Biochemist: Which surface does this minibinder cover? The target is a DUF2528 family protein from Massilia, possibly just one domain.

Target: MKRYVLTYDFMGNEVVVDIDHCICTDALLHEINNFWSEADFRLSQADDNVLHAVLKMLCCRVLHSSVADWNAMHEFKVKGVEGWPLLDGSAGITLVSVDDWEFDEEEVSIKEQAA

Starting binder: SEKLRRVLEAIDELTRRLAAENGASEEDVRYNLKKLRVILTRIVEEQDKGNPVPYEFLELKLESLKKRYPDSLEVVREAEREIYEIIGYRPPNQ

Predicted structure:
């Protein structure tokens, strides 16, 4: 099990995904990538790393759902999204968390560290 | 900045019009428009620095608002045109 933290750099939103490489094989990753148009372009942009191509696409798809006010965790882990396996770990991919599109002052923490 | 002020005013006017047309409170509509405000603030801040900005999530948020308020589609489209003019964005296929 390996954890990937995906960041949409312009806004700083993070999406966290766990991959079990024993279940989430390259064959599965190519199936996901090939479901969507421009699969070869995504591969080339990821230096032919199909895991990275799929993870970059996943980050965008999850953030597309959340920006439109869907519960992305529920949509991808429970209901299912076309072109994606359930992200509940059953296919070796777990959607762990999705950052919100806003900052909440009540959730700000201040931690002073000794030099 | 003047651009940020104009964008925030456009969002406030959109809030009032959607609330009035849909019989909803301005607080509820403001909550529904909160992500639009956050995205546009970030865009304008980077534009004020002279940096290029991506527009994909702005487009997606505006499209989601058209679906949320289907009976007020023209109100959202008017706000969209005004916002795009303020920030200088010409979407592809226009």
């Amino acid at each position: 099990m390996k954890r990937y933290v995906l960041t949409y750099d312009f806004m700083g939103n993070e999406v966290v995904v766990d991959i079990d490489h024993c279940i989430c094989t390259d064959a599965l990753l190519h199936e996901i990538n090939n479901f969507w148009s421009e699969a070869d372009f995504r591969l080339s942009q990821a230096d032919d790393n199909v895991l990275h191509a799929v993870l970059k696409m996943l980050c965008c798809r999850v953030l597309h759902s959340s920006v439109a006010d869907w519960n992305a965790m529920h949509e991808f882990k429970v209901k299912g999204v076309e072109g994606w396996p359930l992200l509940d770990g059953s296919a070796g991919i777990t959607l762990v968390s999705v950052d919100d599109w806003e900052f909440d002052e009540e959730e700000v923490s201040i931690k002073e560290q000794a030099a | 900045s003047e651009k940020l002020r104009r964008v925030l005013e456009a969002i406030d006017e959109l809030t009032r019009r959607l609330a009035a047309e849909n019989g909803a409170s301005e607080e509820d509509v403001r909550y529904n428009l909160k992500k639009l405000r956050v995205i546009l603030t970030r865009i304008v801040e980077e534009q004020d620095k002279g940096n290029p900005v991506p527009y994909e999530f702005l487009e997606l948020k505006l499209e989601s608002l058209k679906k949320r308020y289907p009976d007020s589609l023209e109100v959202v489209r008017e706000a969209e045109r005004e916002i795009y003019e303020i920030i200088g964005y010409r979407p592809p296929n226009q």

Structural biologist: Its second and third helices cover a hydrophobic patch formed by the target's Y8, F10, M11, L63, V67 and W101, bordered by H64 and the acidic D69 and E102. All structures and outcomes here are computed, so they are plausible but unconfirmed by experiment.

Biochemist: The first candidate has the replacements K34N, R42K and L60I. K34 touches target E102, R42 lies against target F10 and M11 and hydrogen-bonds to F10's backbone, and L60 contacts target H64 and V67. Should I expect better or worse binding?

Structural biologist: Better, by prediction, so it becomes the current lead. N34 has no steady partner, K42 keeps the packing without the hydrogen bond, and I60 keeps both neighbours. These contacts don't explain the gain.

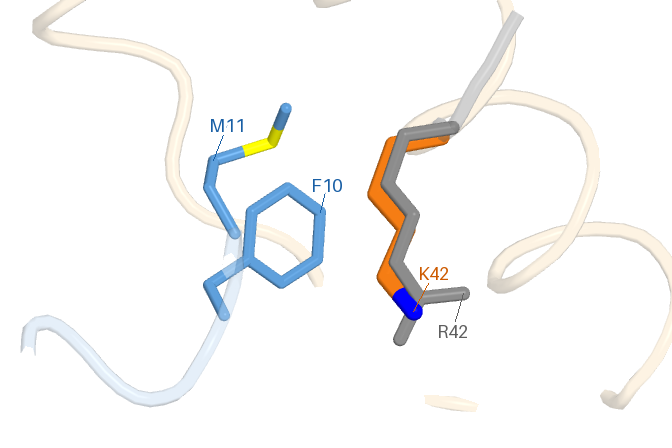
R42K beside target F10 and M11, with the old side chain gray, the new one orange and target residues blue. Only one of the repeated predictions is pictured each time, with dashes for its possible hydrogen bonds; the text follows the consensus of the predictions, so the two can differ.

Biochemist: Do N34F, V44I and F57L help or hurt? N34 and V44 lack steady contacts, while F57 nestles among target Y8, L63, H64, V67 and W101.

Structural biologist: They hurt predicted binding badly, leaving no reliable docking. Leucine may fill that hydrophobic site less well than a ring, though the other replacements could contribute.

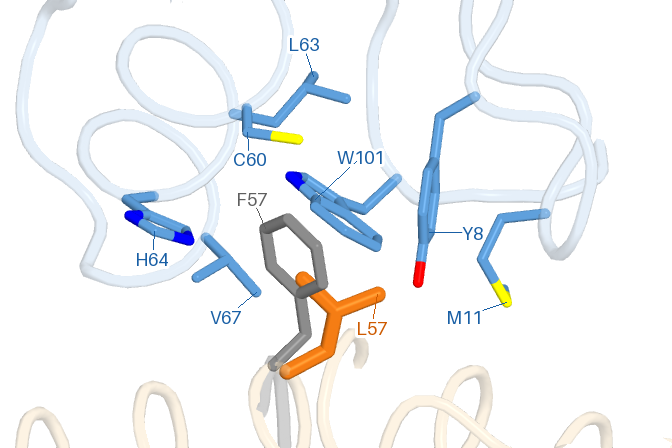
F57L, overlaid on the earlier pose, among target Y8, L63, H64, V67 and W101.

Biochemist: Is Y31I, N34S, V38G expected to be a stronger binder? Of the old residues, only V38 has steady partners, target E102 and F103.

Structural biologist: No, it is predicted to bind about as well, so the lead stays. I31 stays uninvolved, S34 meets target F103, and G38 grazes target M11 and F103. Valine's bulk seems dispensable here.

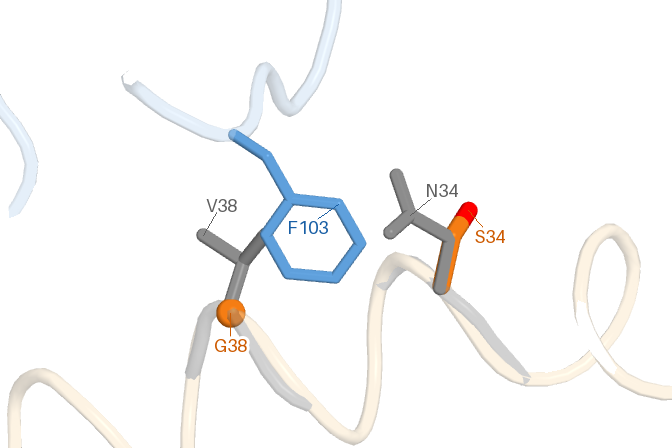
V38G and N34S near target F103, with the old binder overlaid on the new pose.

Biochemist: Any benefit from K42Q, I60P and S64E? K42 rests on target F10 and M11, I60 on target H64 and V67, and S64 on target A68.

Structural biologist: None; the set is a large predicted liability, with no dependable complex. Proline probably disrupts the third helix, and glutamate may be repelled by nearby target D69.

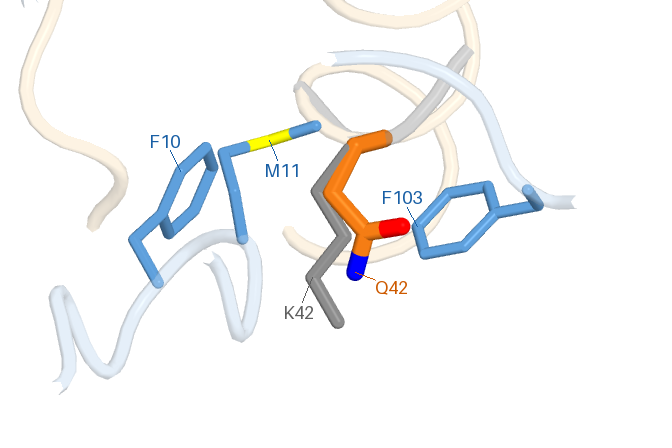
K42Q, overlaid on the earlier pose, near target F10, M11 and F103.

Biochemist: Would dropping Y31N, K42L, V53S mean missing a better predicted binder? Y31 has no steady contact; K42 and the loop residue V53 both meet target F10.

Structural biologist: No, drop it; predicted binding declines steeply and the placement becomes uncertain. Serine offers F10 less hydrophobic cover, and leucine lacks lysine's reach and charge; either might matter.

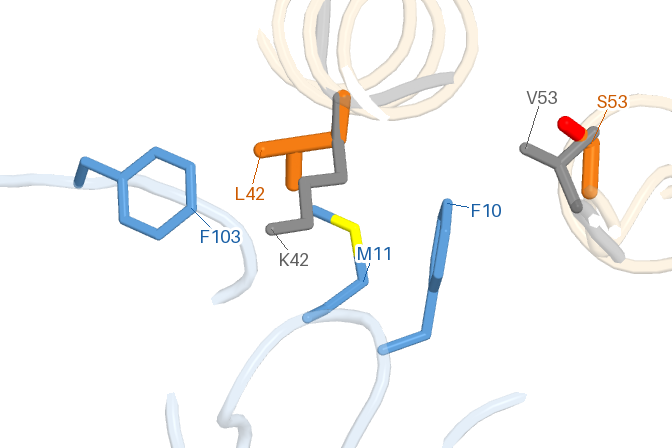
K42L and V53S, overlaid on the earlier pose, near target F10, M11 and F103.

Biochemist: I'm considering ordering V38A, V44A, K67D. V38 touches target E102 and F103; the other two lack steady contacts. Better or worse than the current lead?

Structural biologist: Better; modelled binding improves, and all three carry forward. A38 just brushes target M11, W101 and E102, while A44 and D67 stay uninvolved. Alanine favors helices and may ease the fit, but its contribution isn't isolated.

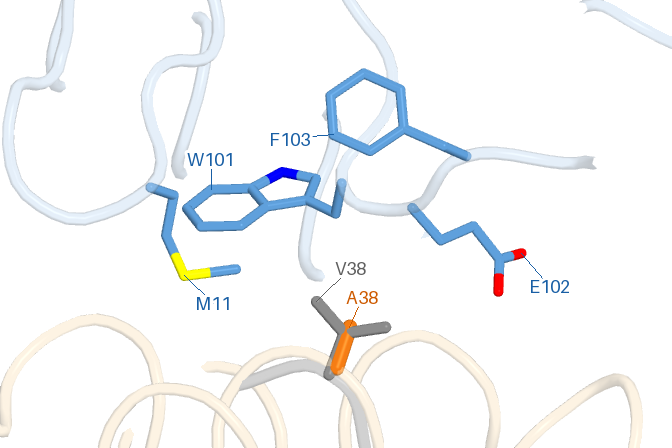
V38A near target M11, W101, E102 and F103.

Biochemist: What about N32K, K35E and F57P? N32 grazes target D69, and F57 fills its hydrophobic site. K35 salt-bridges target D69, hydrogen-bonds to target S66's backbone and lies along target V67 and W101. Help or hurt?

Structural biologist: They hurt greatly in the prediction, and no convincing pose remains. Likely causes are an acid facing D69 and a proline that removes the ring and strains the helix.

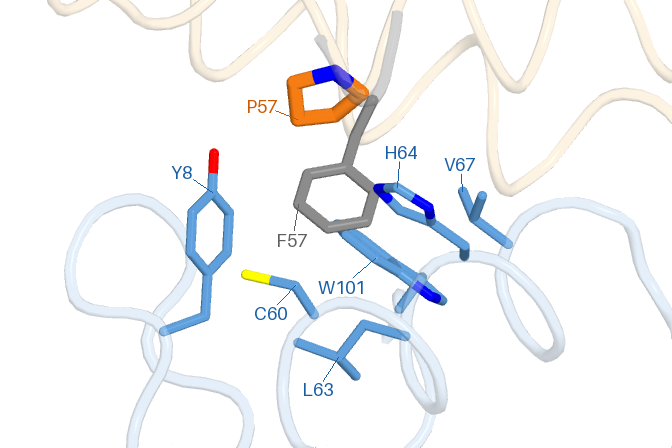
F57P, overlaid on the earlier pose, among target Y8, L63, H64, V67 and W101.

Biochemist: Is K35Q, K42N, E56D modelled as stronger? K35 pairs with target D69, K42 covers target F10 and M11, and E56 touches and hydrogen-bonds to target H64.

Structural biologist: No, it is predicted to be far weaker, without a trustworthy docking. Two positive charges vanish beside an acidic surface, and the shorter aspartate may miss H64.

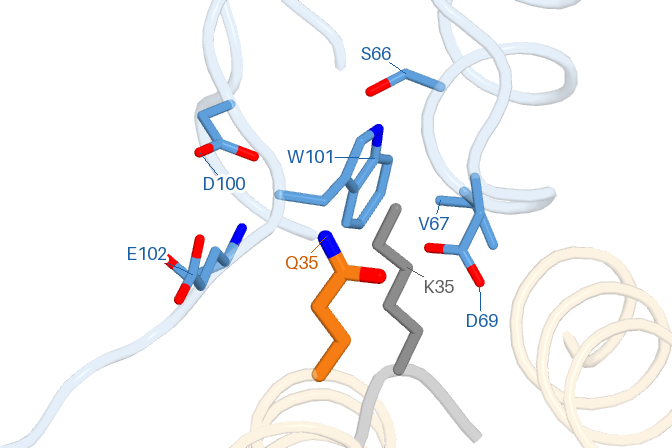
K35Q near target S66, V67, D69 and W101.

Biochemist: Any gain from N32L, K61N and R68K? N32 skims target D69, which K61 and R68 both salt-bridge. K61 also lies against target V67 and hydrogen-bonds to its backbone.

Structural biologist: None; computed binding falls sharply, with no settled pose. Asparagine, short and neutral, probably cannot do K61's jobs, although it isn't tested alone.

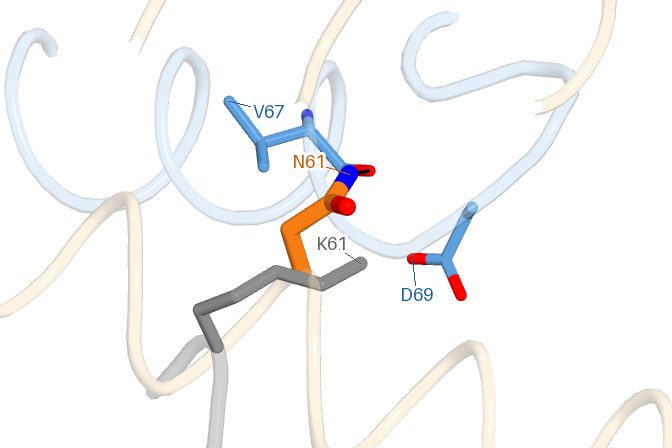
K61N beside target V67 and D69.

Biochemist: Would I miss anything by skipping N34Y, I39Q, P54V? In this lead, N34 contacts target E102, I39 target W101, and P54 target F10.

Structural biologist: No, expected binding is much poorer and the arrangement unresolved. Glutamine puts a polar group against tryptophan, and losing proline may loosen the loop beside F10.

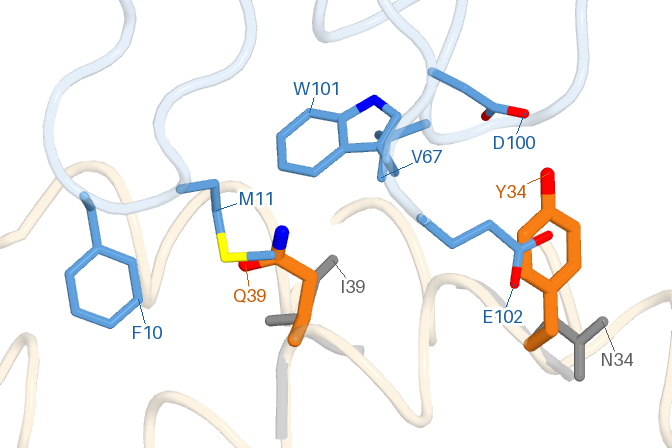
N34Y and I39Q, overlaid on the earlier pose, near target F10, D100, W101 and E102.

Biochemist: Is I43V, F57M, K61R predicted to bind better or worse? I43 touches target F10, F57 occupies the site by target Y8 and W101, and K61 engages target V67 and D69.

Structural biologist: Much worse, by prediction, although all three keep their partners. Binder S64 gains a hydrogen bond to target A68's backbone, and binder K35 loses its packing against target V67. The contacts hardly explain so large a drop; perhaps valine and methionine fit less snugly.

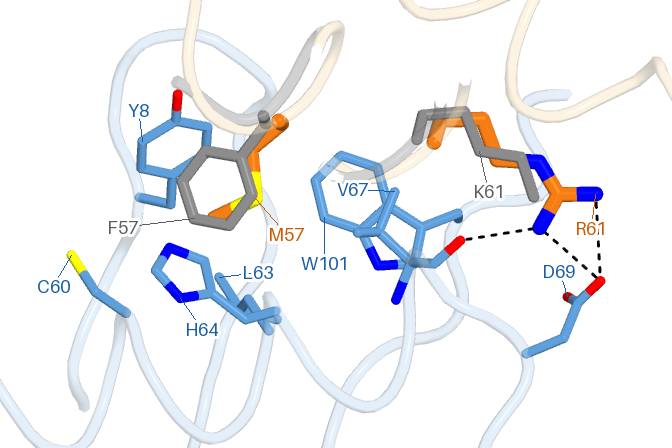
F57M and K61R near target Y8, H64, V67, D69 and W101.

Biochemist: Do K42D, I43V and K61Q help or hurt? K42 and I43 flank target F10, and K61 pairs with target D69.

Structural biologist: They hurt severely in the model, which finds no firm placement. Aspartate is probably ill suited to F10's ring, and glutamine cannot form the salt bridge.

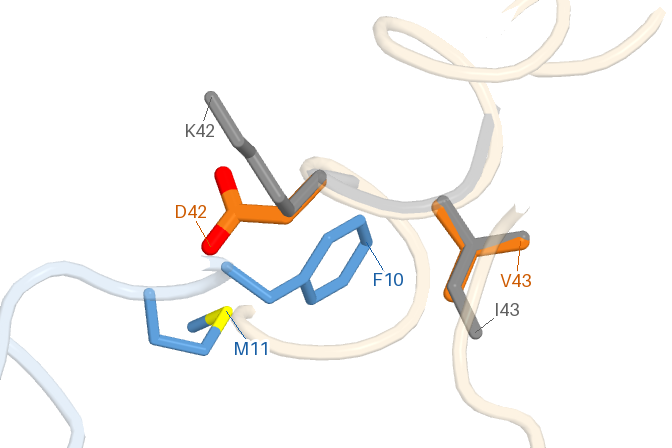
K42D and I43V, overlaid on the earlier pose, beside target F10 and M11.

Biochemist: Is A38G, F57D, S64M expected to be any stronger? A38 brushes target M11, W101 and E102, F57 sits in its hydrophobic site, and S64 meets target A68.

Structural biologist: No, far weaker in prediction, with no credible docking. Burying aspartate's charge in F57's place is the likeliest cost, especially as an earlier candidate tolerates G38.

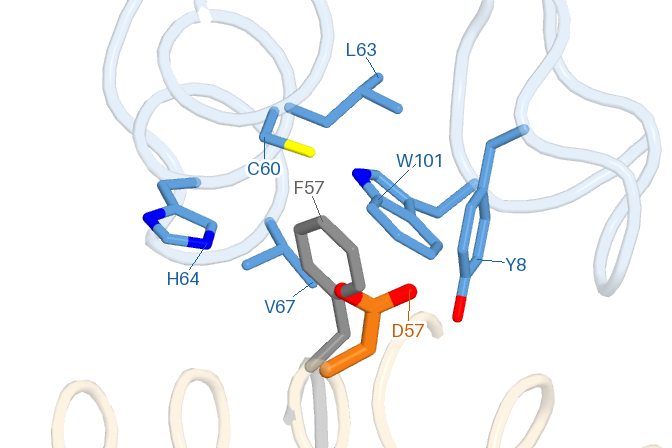
F57D, overlaid on the earlier pose, among target Y8, L63, H64, V67 and W101.

Biochemist: Any benefit from A38V, E46Q and S64V? A38 makes only light contact, E46 lies on target F10, and S64 on target A68.

Structural biologist: None; they are a major predicted liability. V38 meets target E102 and F103, while Q46 and V64 keep their partners. Binder T41 gains target F103 and binder K42 salt-bridges target E107, but binder K61 stops packing on target V67. Two branched valines may shift the helices, though the contacts leave the cause unclear.

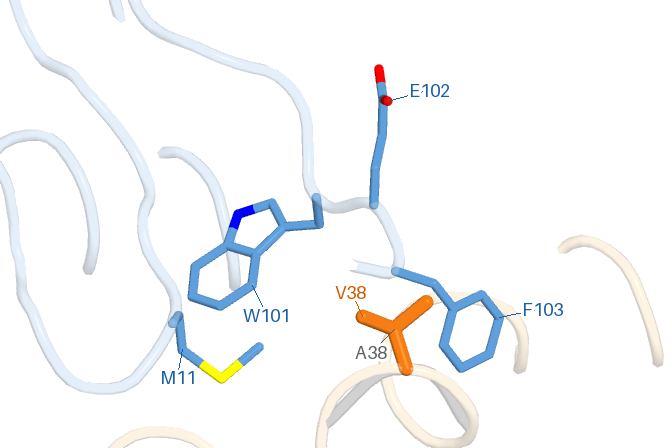
A38V near target M11, W101, E102 and F103, with the old binder overlaid on the new pose.

Biochemist: Can I leave out E46D, V53I, S64K without missing a gain in computed binding? E46 and V53 touch target F10, and S64 touches target A68.

Structural biologist: You can; predicted binding plunges and no clear pose emerges. Lysine may crowd A68, or the changes around F10 may spoil the fit.

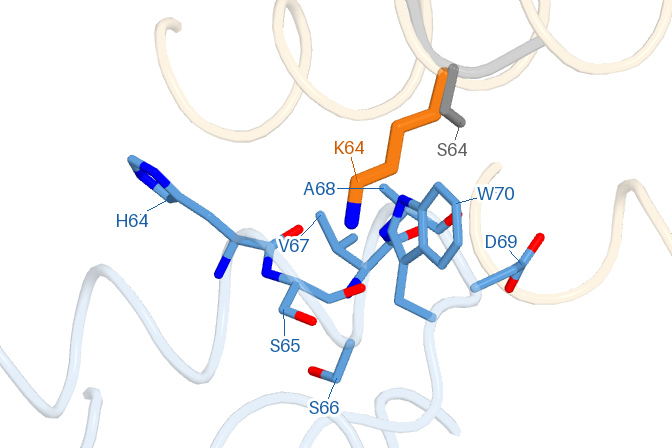
S64K, overlaid on the earlier pose, near target V67, A68 and D69.

Biochemist: Should I order Y31F, N34Y, E45L? N34 touches target E102, while Y31 and E45 have no steady partners. Better or worse?

Structural biologist: Better, by prediction, making this the current lead. Y34 rests against target D100 and hydrogen-bonds to it, L45 grazes target F103, and F31 stays uninvolved. Tyrosine's reach plausibly helps, and the earlier loss with N34Y probably reflects I39Q or P54V.

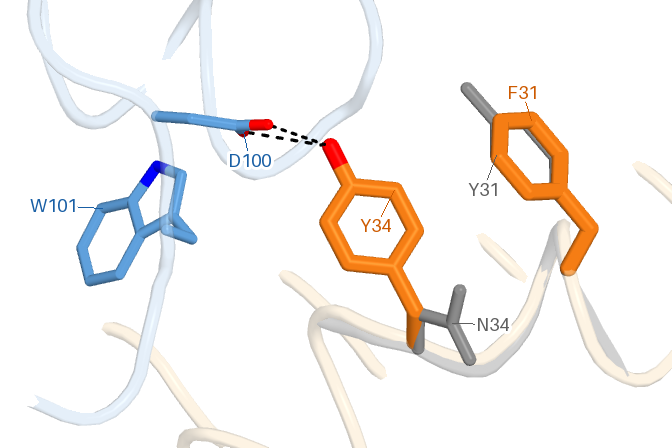
N34Y and Y31F near target D100 and W101, with the old binder overlaid on the new pose.

Biochemist: Do Y34H, I60Q and R68S help or hurt? Y34 bonds to target D100, I60 contacts target H64 and V67, and R68 salt-bridges target D69.

Structural biologist: They hurt predicted binding greatly, leaving the docking in doubt. A hydrogen bond, hydrophobic packing and a salt bridge may all be lost together.

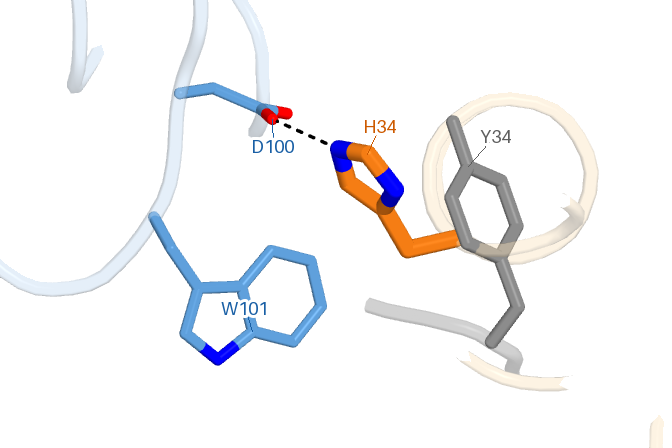
Y34H beside target D100 and W101.

Biochemist: Which design comes out best overall?

Structural biologist: The current lead, carrying Y31F, K34Y, V38A, R42K, V44A, E45L, L60I and K67D. It is predicted to bind far better than the start, with a confidently modelled interface.

Final binder: SEKLRRVLEAIDELTRRLAAENGASEEDVRFNLYKLRAILTKIALEQDKGNPVPYEFLEIKLESLKDRYPDSLEVVREAEREIYEIIGYRPPNQ

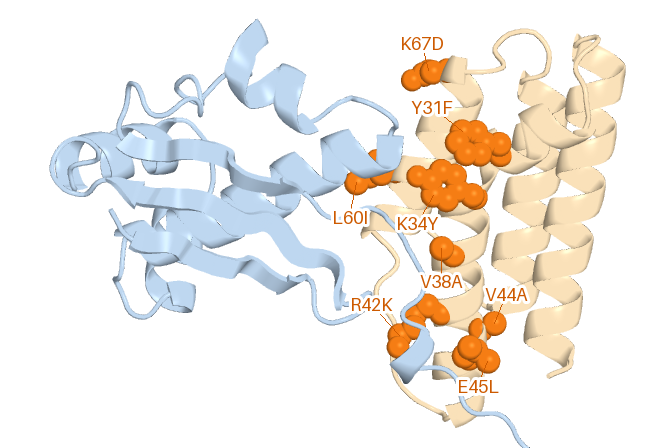
The final complex, target pale blue and binder pale orange, with side chains that differ from the start as orange spheres.

Biochemist: So what does this target want from a binder?

Structural biologist: The predictions favor a hydrophobic centre with positive charges at its rim. Binder F57 supplies a ring among target Y8, L63, H64, V67 and W101, flanked by binder I39 and I60. Binder I43, E46, V53 and P54 surround target F10. Binder K35, K61 and R68 pair with target D69, while binder K42 spans target F10, M11 and F103 and salt-bridges E107. Binder Y34 reaches target D100, and small residues seem to suit binder positions 38 and 64.

They disfavor prolines in the third helix, polar replacements in the centre, losing those positive charges, and every tested alternative to F57. Because the replacements come in threes, each single-position preference remains an inference.